Biochemist: Which surface does this nanobody cover on its target, a carrier domain-containing protein from Actinomycetes?

The target sequence is MSEMNSAAVKTGQTTSEWDPPFEATIRPYLPFLSPDSPLTGDADLPDLGLDSVGSVELLAALETAYGVRFKDDALKLENFASPDLIWRTLQEKTEPDD

The starting nanobody is QVQLVESGGGVVQAGGSLRLSCAASGSSVFIIRMAWYRQAPGNVRRLVAAITPGLGLINYEDSVRGRFTISRDNAENTVSLQMNSLKPEDTAIYYCNVGYFNLVTGEFDDSWGQGTQVTVSS

Folding the sequences together gives this model.
């Protein structure tokens, strides 16, 4: 993994600090987000169609993609309200799987 | 597709040290996770250590914690395993595993090295 990937959002004043695999994992769970529309860090994911079932499925998909498990205190709907919140939760409230 | 080249194995006396290296190459991939596994004779392949750079996570099997250190080098396309205080039970074939996201196909996949033998004599 290169330094360029971790800094891919240096341009502009609004930045997304997540990796490309993160966004690729989230988009399928957002039926109301057009494929041509950018996903912003403060996007309201419930408004984009993420419901409670989708949130559970997204959590499992992220666990698989990153080889982690979310800790018990990460399993709150408010942690899935925006991409920035999910990314922060993924970084701060997971442990390695295996 | 990611290709892996492993090096650094060999024979060492108990209490000794070895450093394994695994160089990853490929185009249009984003490396998500780099890991070392090992397989002793008659046993299944088991995780030894893993690093997930985007999350800042490092994991070790309990029996190697404090003795082995996984790290990435400057280019971040090479993962190393520094193995100190080696014991005969560390004798195994060590395999590098790299999990990645294909930026062209949008698919997740992984690659395995061919393995390198580590033998710790008592």
């Amino acid at each position: 993994m290169s330094e360029m990937n971790s800094a891919a959002v240096k341009t502009g004043q609004t930045t997304s600090e997540w990796d490309p695999p993160f966004e690729a994992t989230i988009r399928p769970y957002l039926p109301f987000l057009s494929p041509d529309s950018p996903l912003t860090g403060d996007a309201d994911l419930p408004d984009l169609g993420l419901d409670s079932v989708g949130s559970v499925e997204l959590l499992a998909a992220l666990e698989t993609a990153y080889g982690v498990r979310f800790k018990d205190d990460a399993l709150k709907l408010e942690n899935f309200a925006s991409p920035d919140l999910i990314w922060r939760t993924l970084q701060e409230k997971t442990e390695p799987d295996d | 597709q990611v290709q892996l080249v492993e090096s650094g194995g060999g024979v060492v006396q108990a209490g000794g040290s070895l450093r394994l290296s695994c160089a990853a190459s490929g185009s249009s991939v984003f490396i998500i996770r780099m890991a070392w596994y090992r397989q002793a004779p008659g046993n299944v392949r088991r995780l030894v250590a893993a690093i997930t750079p985007g999350l800042g996570l490092i994991n070790y099997e309990d029996s190697v914690r404090g003795r082995f250190t996984i790290s990435r080098d400057n280019a971040e396309n090479t993962v190393s395993l520094q193995m100190n205080s080696l014991k005969p039970e560390d004798t195994a074939i060590y395999y590098c595993n790299v999990g990645y996201f294909n930026l062209v196909t949008g698919e997740f996949d992984d690659s395995w090295g061919q393995g390198t033998q580590v033998t710790v004599s008592s």

Structural biologist: It covers a largely nonpolar patch formed by helical residues P20, P21, A24, A65, Y66, W87, L90 and Q91, plus D19 in a loop and P96 and D98 near the C-terminus. Numbering runs sequentially along each chain, with no antibody scheme. All structures and binding effects here are computed, not measured.

Biochemist: With F30→M in the nanobody, is predicted binding tightened or loosened?

Structural biologist: Greatly loosened, by the look of it. F30, in CDR1, lies against the target's D19, P20 and P21, whereas with methionine the nanobody cannot be placed reliably. Aromatic rings stack well on prolines, and a flexible chain is probably a poor substitute. The starting design remains the running best.

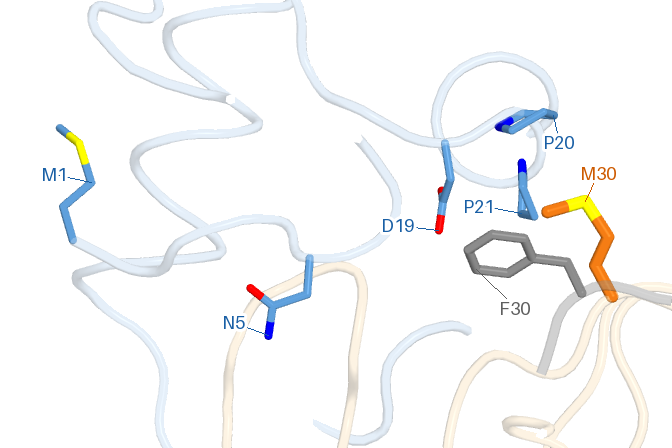
F30→M near target D19, P20 and P21, with the old side chain gray, the new one orange and target residues blue. Throughout, dashed lines are the polar contacts of just the one model drawn; the text follows the consensus of the predictions, so the two can differ.

Biochemist: Does R33→Q + F108→H bring stronger predicted binding than the running best?

Structural biologist: No, it weakens sharply. R33 in CDR1 only grazes the target's Y66 and D97, while F108 in CDR3 rests on P21 and A65. The variant has no dependable docking position. Losing a positive charge near an aspartate could hurt, as could a more polar ring on a nonpolar patch, but the two swaps cannot be separated.

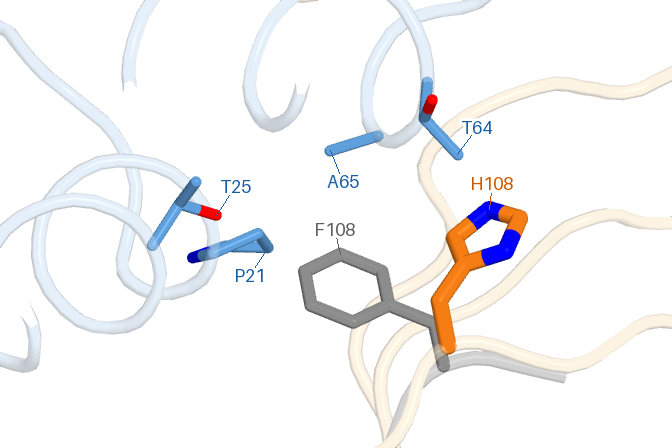
F108→H beside target P21, T25, T64 and A65.

Biochemist: I need a binder at least as good as the running best. Does N59→W + G99→I clear that bar?

Structural biologist: Yes, it is predicted to surpass it, and both swaps are kept. In CDR2, W59 meets the target's P96 as asparagine did, but offers a broad ring. In CDR3, G99 had no lasting contact, while isoleucine brushes target T64 through G67. The nanobody shifts, and its framework L47 also reaches P96. Added nonpolar contact plausibly helps, though neither swap can claim the credit alone.

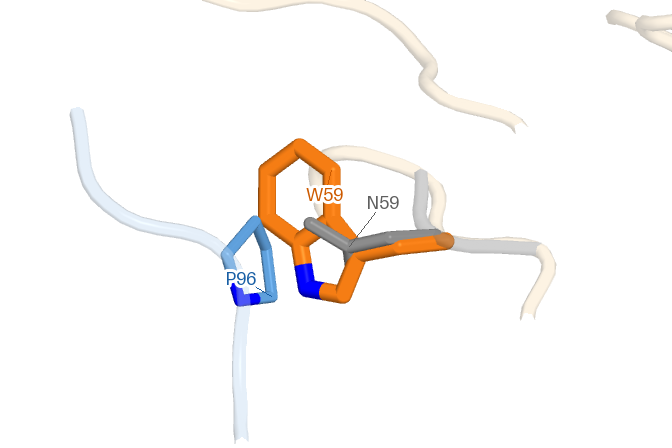
N59→W beside target P96.

Biochemist: Does R33→K tighten or loosen binding in the model?

Structural biologist: It appears to loosen it, so arginine stays. R33 lightly touches the target's Y66, G67 and D97. Lysine makes a hydrogen bond to the G67 backbone, and the nanobody's L103 gains contact with P20, so the contacts don't explain the loss. Positive charge alone seems insufficient here.

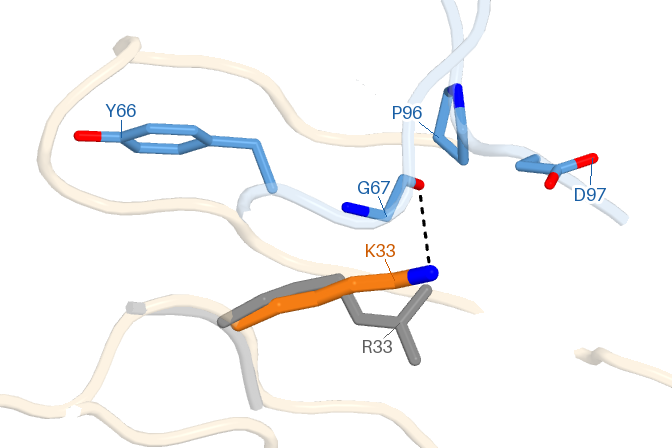
R33→K among target Y66, G67, P96 and D97.

Biochemist: Is D109→G expected to bind more strongly than the running best?

Structural biologist: Yes, stronger binding is predicted, and it becomes the running best. Neither residue at this CDR3 position holds a contact with the target. L103 settles onto target P20, but it also did so in the R33→K variant. The effect may be indirect: glycine could let the loop adjust, or removing a negative charge could suit this acidic target.

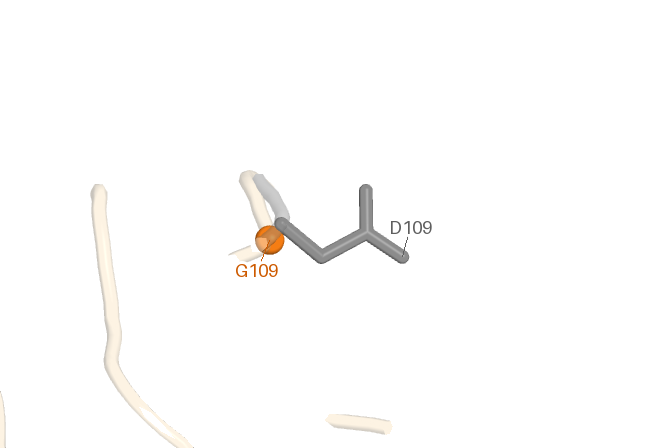
D109→G, with no target residue close enough to be drawn.

Biochemist: Does R33→Y at least match the running best?

Structural biologist: No, it is predicted to fall far short. Arginine's light contacts with the target's Y66, G67 and D97 give way to no trustworthy complex at all. Since lysine also fares worse, I infer that this spot favors arginine's long reach and its spread of hydrogen-bond donors.

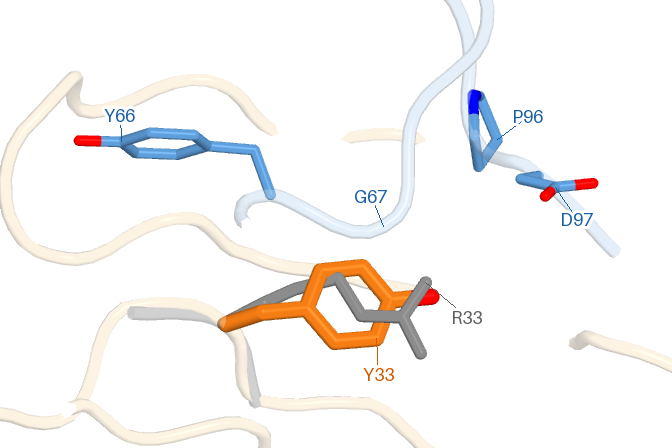
R33→Y near target Y66, G67, P96 and D97.

Biochemist: And with I32→K, is binding tighter or looser?

Structural biologist: Much looser, going by the prediction. I32 in CDR1 nestles against the target's P21 and Y66, and with lysine no binding mode stands out. Burying a charge between those two rings is likely to be costly.

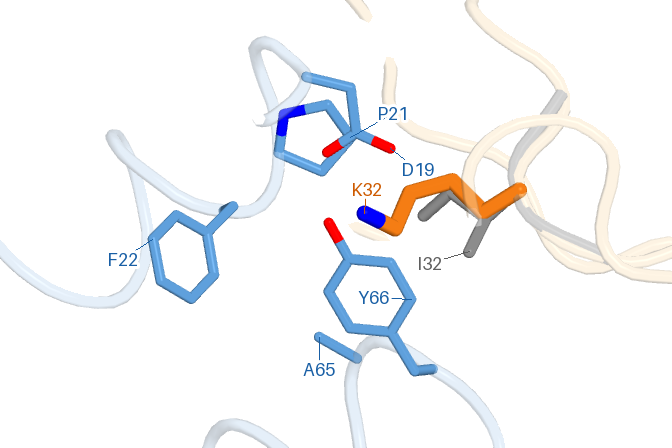
I32→K near target D19, P21, A65 and Y66.

Biochemist: Does T52→S strengthen binding over the running best?

Structural biologist: Yes, computed binding is stronger, and serine is carried forward. This CDR2 residue just skims the target's Y66 before and after. The swap removes a methyl group and keeps the hydroxyl, and the contacts offer no reason for the gain.

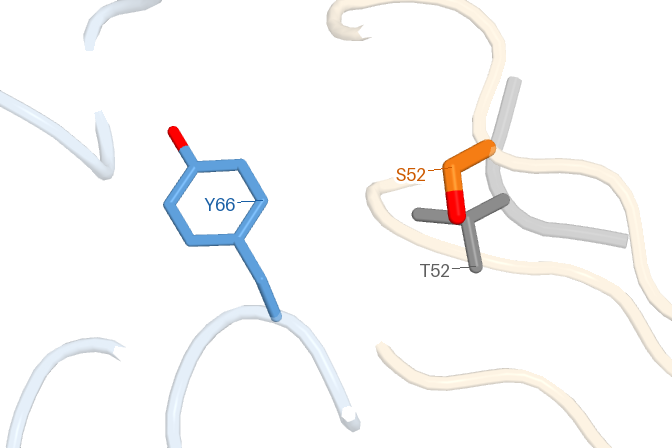
T52→S beside target Y66.

Biochemist: Is L57→H at least as good as the running best?

Structural biologist: Yes, it roughly matches it in the prediction, though without a gain leucine stays. L57 in CDR2 grazes the target's L90, Q91 and T94. Histidine lies against Q91 and hydrogen-bonds to its backbone. That bond may merely repay the cost of taking a polar group out of water.

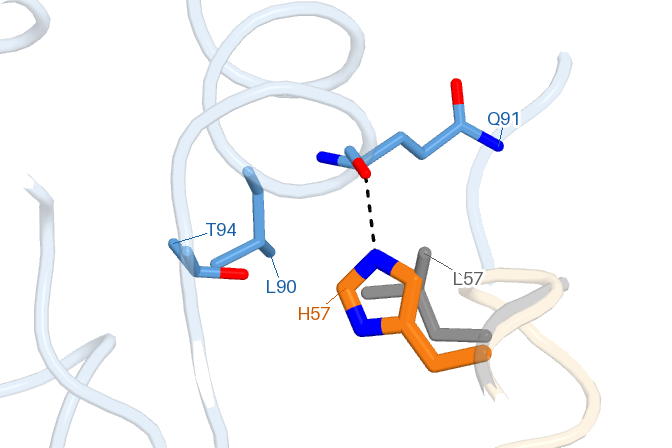
L57→H beside target L90, Q91 and T94.

Biochemist: With S52→I + I99→M + F101→Y, is the hold on the target tightened or loosened?

Structural biologist: Tightened, the model suggests, and all three enter the running best. I52 adds a light touch on the target's V68 to that on Y66. M99 lies firmly against Y66 and G67, which isoleucine only brushed. Y101, in CDR3, covers P20, P21 and A24 just as phenylalanine did. The nanobody's L57 also gains contact with P96. Methionine's reach is an appealing explanation, but no variant isolates it.

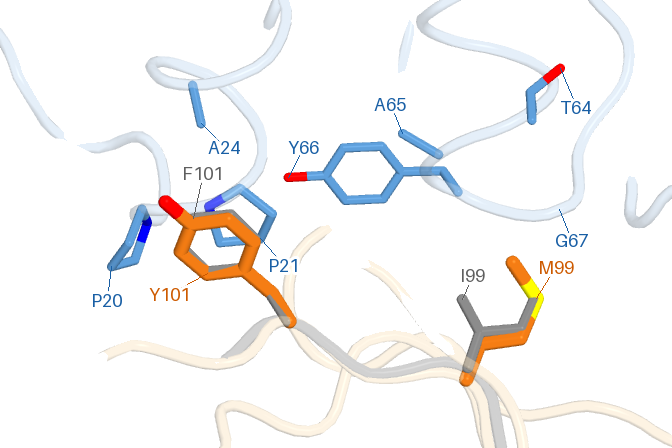
F101→Y and I99→M with target P20, P21, A24, Y66 and G67.

Biochemist: Does F30→V + I32→R give stronger binding?

Structural biologist: No, predicted binding weakens greatly. F30 covers the target's D19, P20 and P21, and I32 sits on P21 and Y66; after the swaps, the nanobody's position is uncertain. Either could be responsible, since the pair repeats two earlier liabilities, removing the ring at 30 and putting a charge at 32.

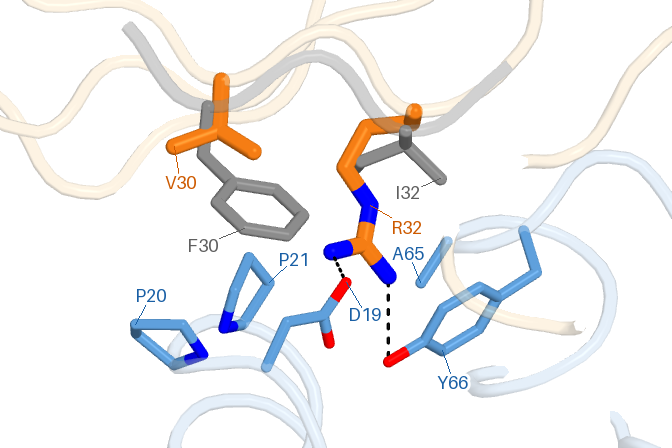
I32→R and F30→V near target D19, P20, P21 and Y66.

Biochemist: Does I32→V hold the level of the running best?

Structural biologist: Yes, it is predicted to be about equal, and isoleucine is retained. Valine keeps the contacts with the target's P21 and Y66. It is likewise branched and nonpolar, so one carbon fewer seems tolerable.

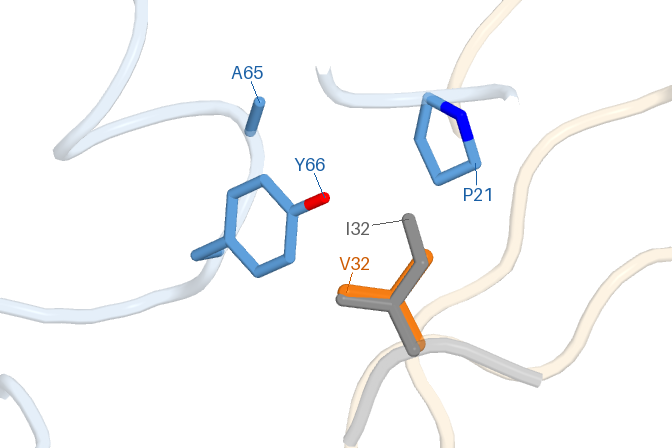
I32→V beside target P21, A65 and Y66.

Biochemist: Which way does G54→Q + Y101→M move binding?

Structural biologist: Toward looser, in the prediction. G54 in CDR2 only skirts the target's D19, W87 and Q91, and glutamine makes fuller contact with D19 and W87. M101 keeps P20 and P21 but loses A24. The lost ring may be the cost, or the lost backbone freedom of glycine; this pair cannot tell us which.

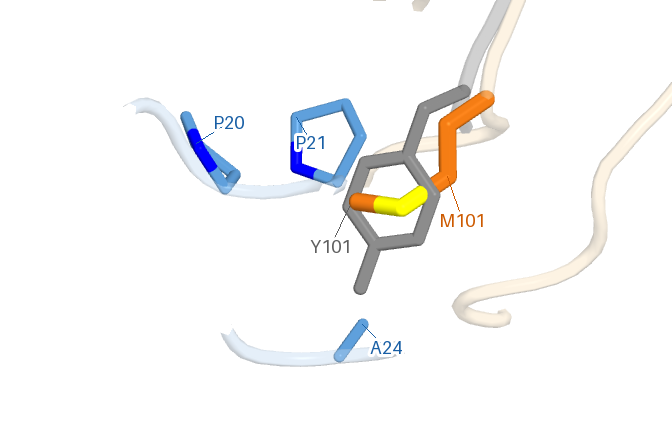
Y101→M beside target P20, P21 and A24.

Biochemist: Does I32→W bind more strongly than the running best?

Structural biologist: No, it is expected to bind far more weakly. Where isoleucine fits against the target's P21 and Y66, tryptophan leaves no convincing arrangement of the two proteins. It is largely nonpolar too, so bulk is the likely problem.

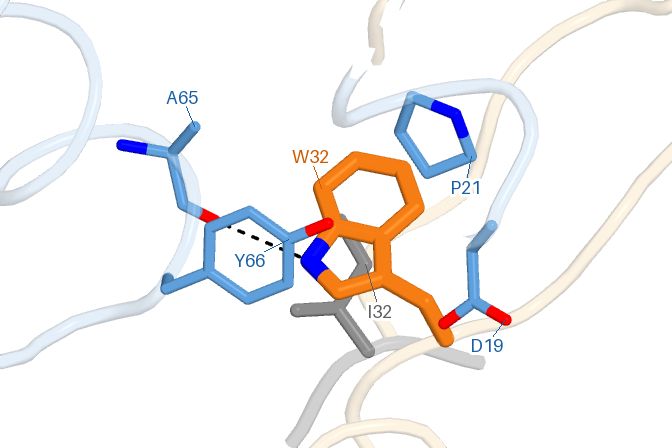
I32→W near target D19, P21, A65 and Y66.

Biochemist: Does I52→M meet the bar set by the running best?

Structural biologist: No, it falls short in the model. Isoleucine lightly touches the target's Y66 and V68, while methionine presses on V68 and P96. Meanwhile the nanobody's L57 loses P96, and L47 loses a backbone hydrogen bond to D98. The longer chain may displace its neighbors' contacts with the target's tail.

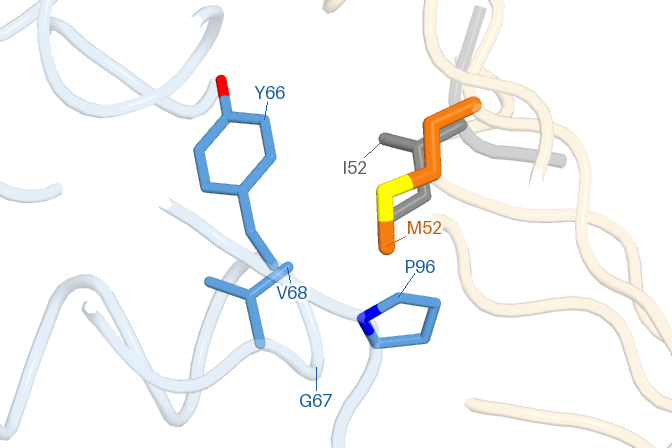
I52→M among target Y66, G67, V68 and P96.

Biochemist: Is binding tightened or loosened by I32→A + M99→T?

Structural biologist: Heavily loosened, as computed. A32 keeps the target's Y66 but no longer reaches P21. T99 gives up methionine's contact with Y66 and G67 and merely grazes T64 and A65. The nanobody's R33 comes against G67, evidently without compensating. Both side chains shrink, probably leaving the center of the interface underfilled, though their shares of the loss are unknown.

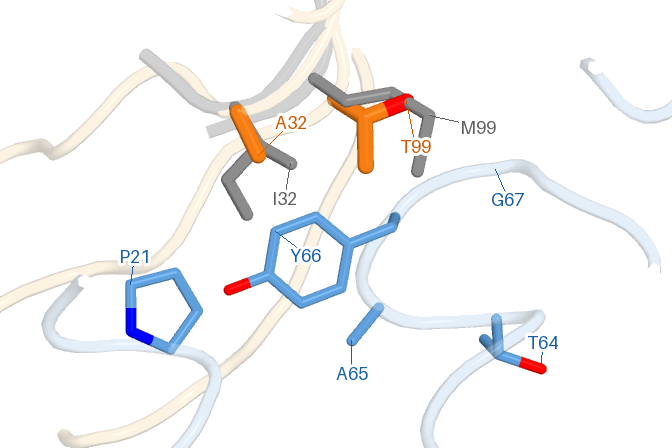
I32→A and M99→T with target P21, T64, A65, Y66 and G67.

Biochemist: Does L55→Y bring about stronger binding?

Structural biologist: No, the prediction is much weaker binding. L55 in CDR2 sits among the target's Y66, W87, L90 and Q91. Tyrosine touches the same residues, but the nanobody shifts and L47 loses its backbone hydrogen bond to D98. I infer that the larger ring fits only by moving the whole binder.

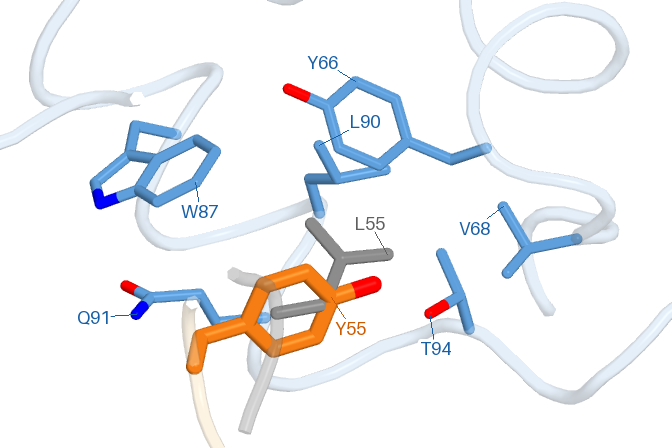
L55→Y among target Y66, W87, L90 and Q91.

Biochemist: Can I52→E + L57→A + F108→Q equal the running best?

Structural biologist: No, it is predicted to fall well below it, with no reliable placement. Beforehand, I52 skims the target's Y66 and V68, L57 rests on P96, and F108 covers P21 and A65. All three swaps remove nonpolar surface, and glutamate adds negative charge facing an acidic protein, so no single one can be blamed.

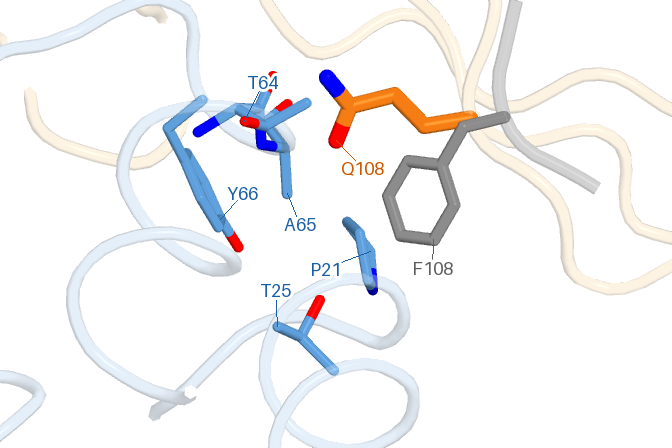
F108→Q near target P21, T25, T64, A65 and Y66.

Biochemist: Which design comes out best overall?

Structural biologist: The one carrying T52→I + N59→W + G99→M + F101→Y + D109→G relative to the start. It is predicted to bind far better than the starting nanobody, with a confidently modelled interface.

Its sequence is QVQLVESGGGVVQAGGSLRLSCAASGSSVFIIRMAWYRQAPGNVRRLVAAIIPGLGLIWYEDSVRGRFTISRDNAENTVSLQMNSLKPEDTAIYYCNVMYYNLVTGEFGDSWGQGTQVTVSS

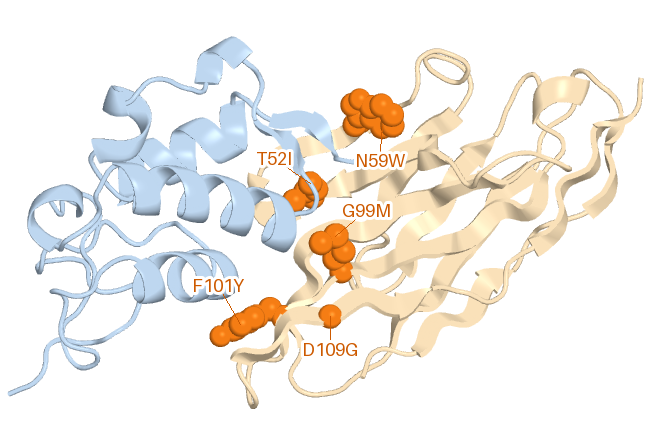
The whole final complex, with the target pale blue, the nanobody pale orange and side chains that differ from the start as orange spheres.

Biochemist: So what does this target want from a binder?

Structural biologist: The predictions favor close nonpolar packing. The target's P20 and P21 and their neighbors are covered by the nanobody's F30, Y101, F108 and L103. The case for an aromatic ring is clearest at 30, since 101 and 108 change only alongside other swaps. Position 32, against target P21 and Y66, needs a modest branched side chain, isoleucine or valine. Leucine at 55 suits the hollow by Y66 and W87, and methionine at 99 reaches Y66 and G67.

Toward the target's tail, the nanobody's A50, L57 and W59 surround P96, and L47 holds D98. Arginine is preferred at 33, where in the best design it hydrogen-bonds to the backbone of G67 and D97. Away from direct contact, glycine is favored over aspartate at 109.

The predictions argue against charge or bulk at 32, tyrosine at 55, methionine at 30 or 52, and replacing R33. They also warn against trusting a new contact for its own sake, since an added hydrogen bond or closer packing can come with unchanged or weaker computed binding.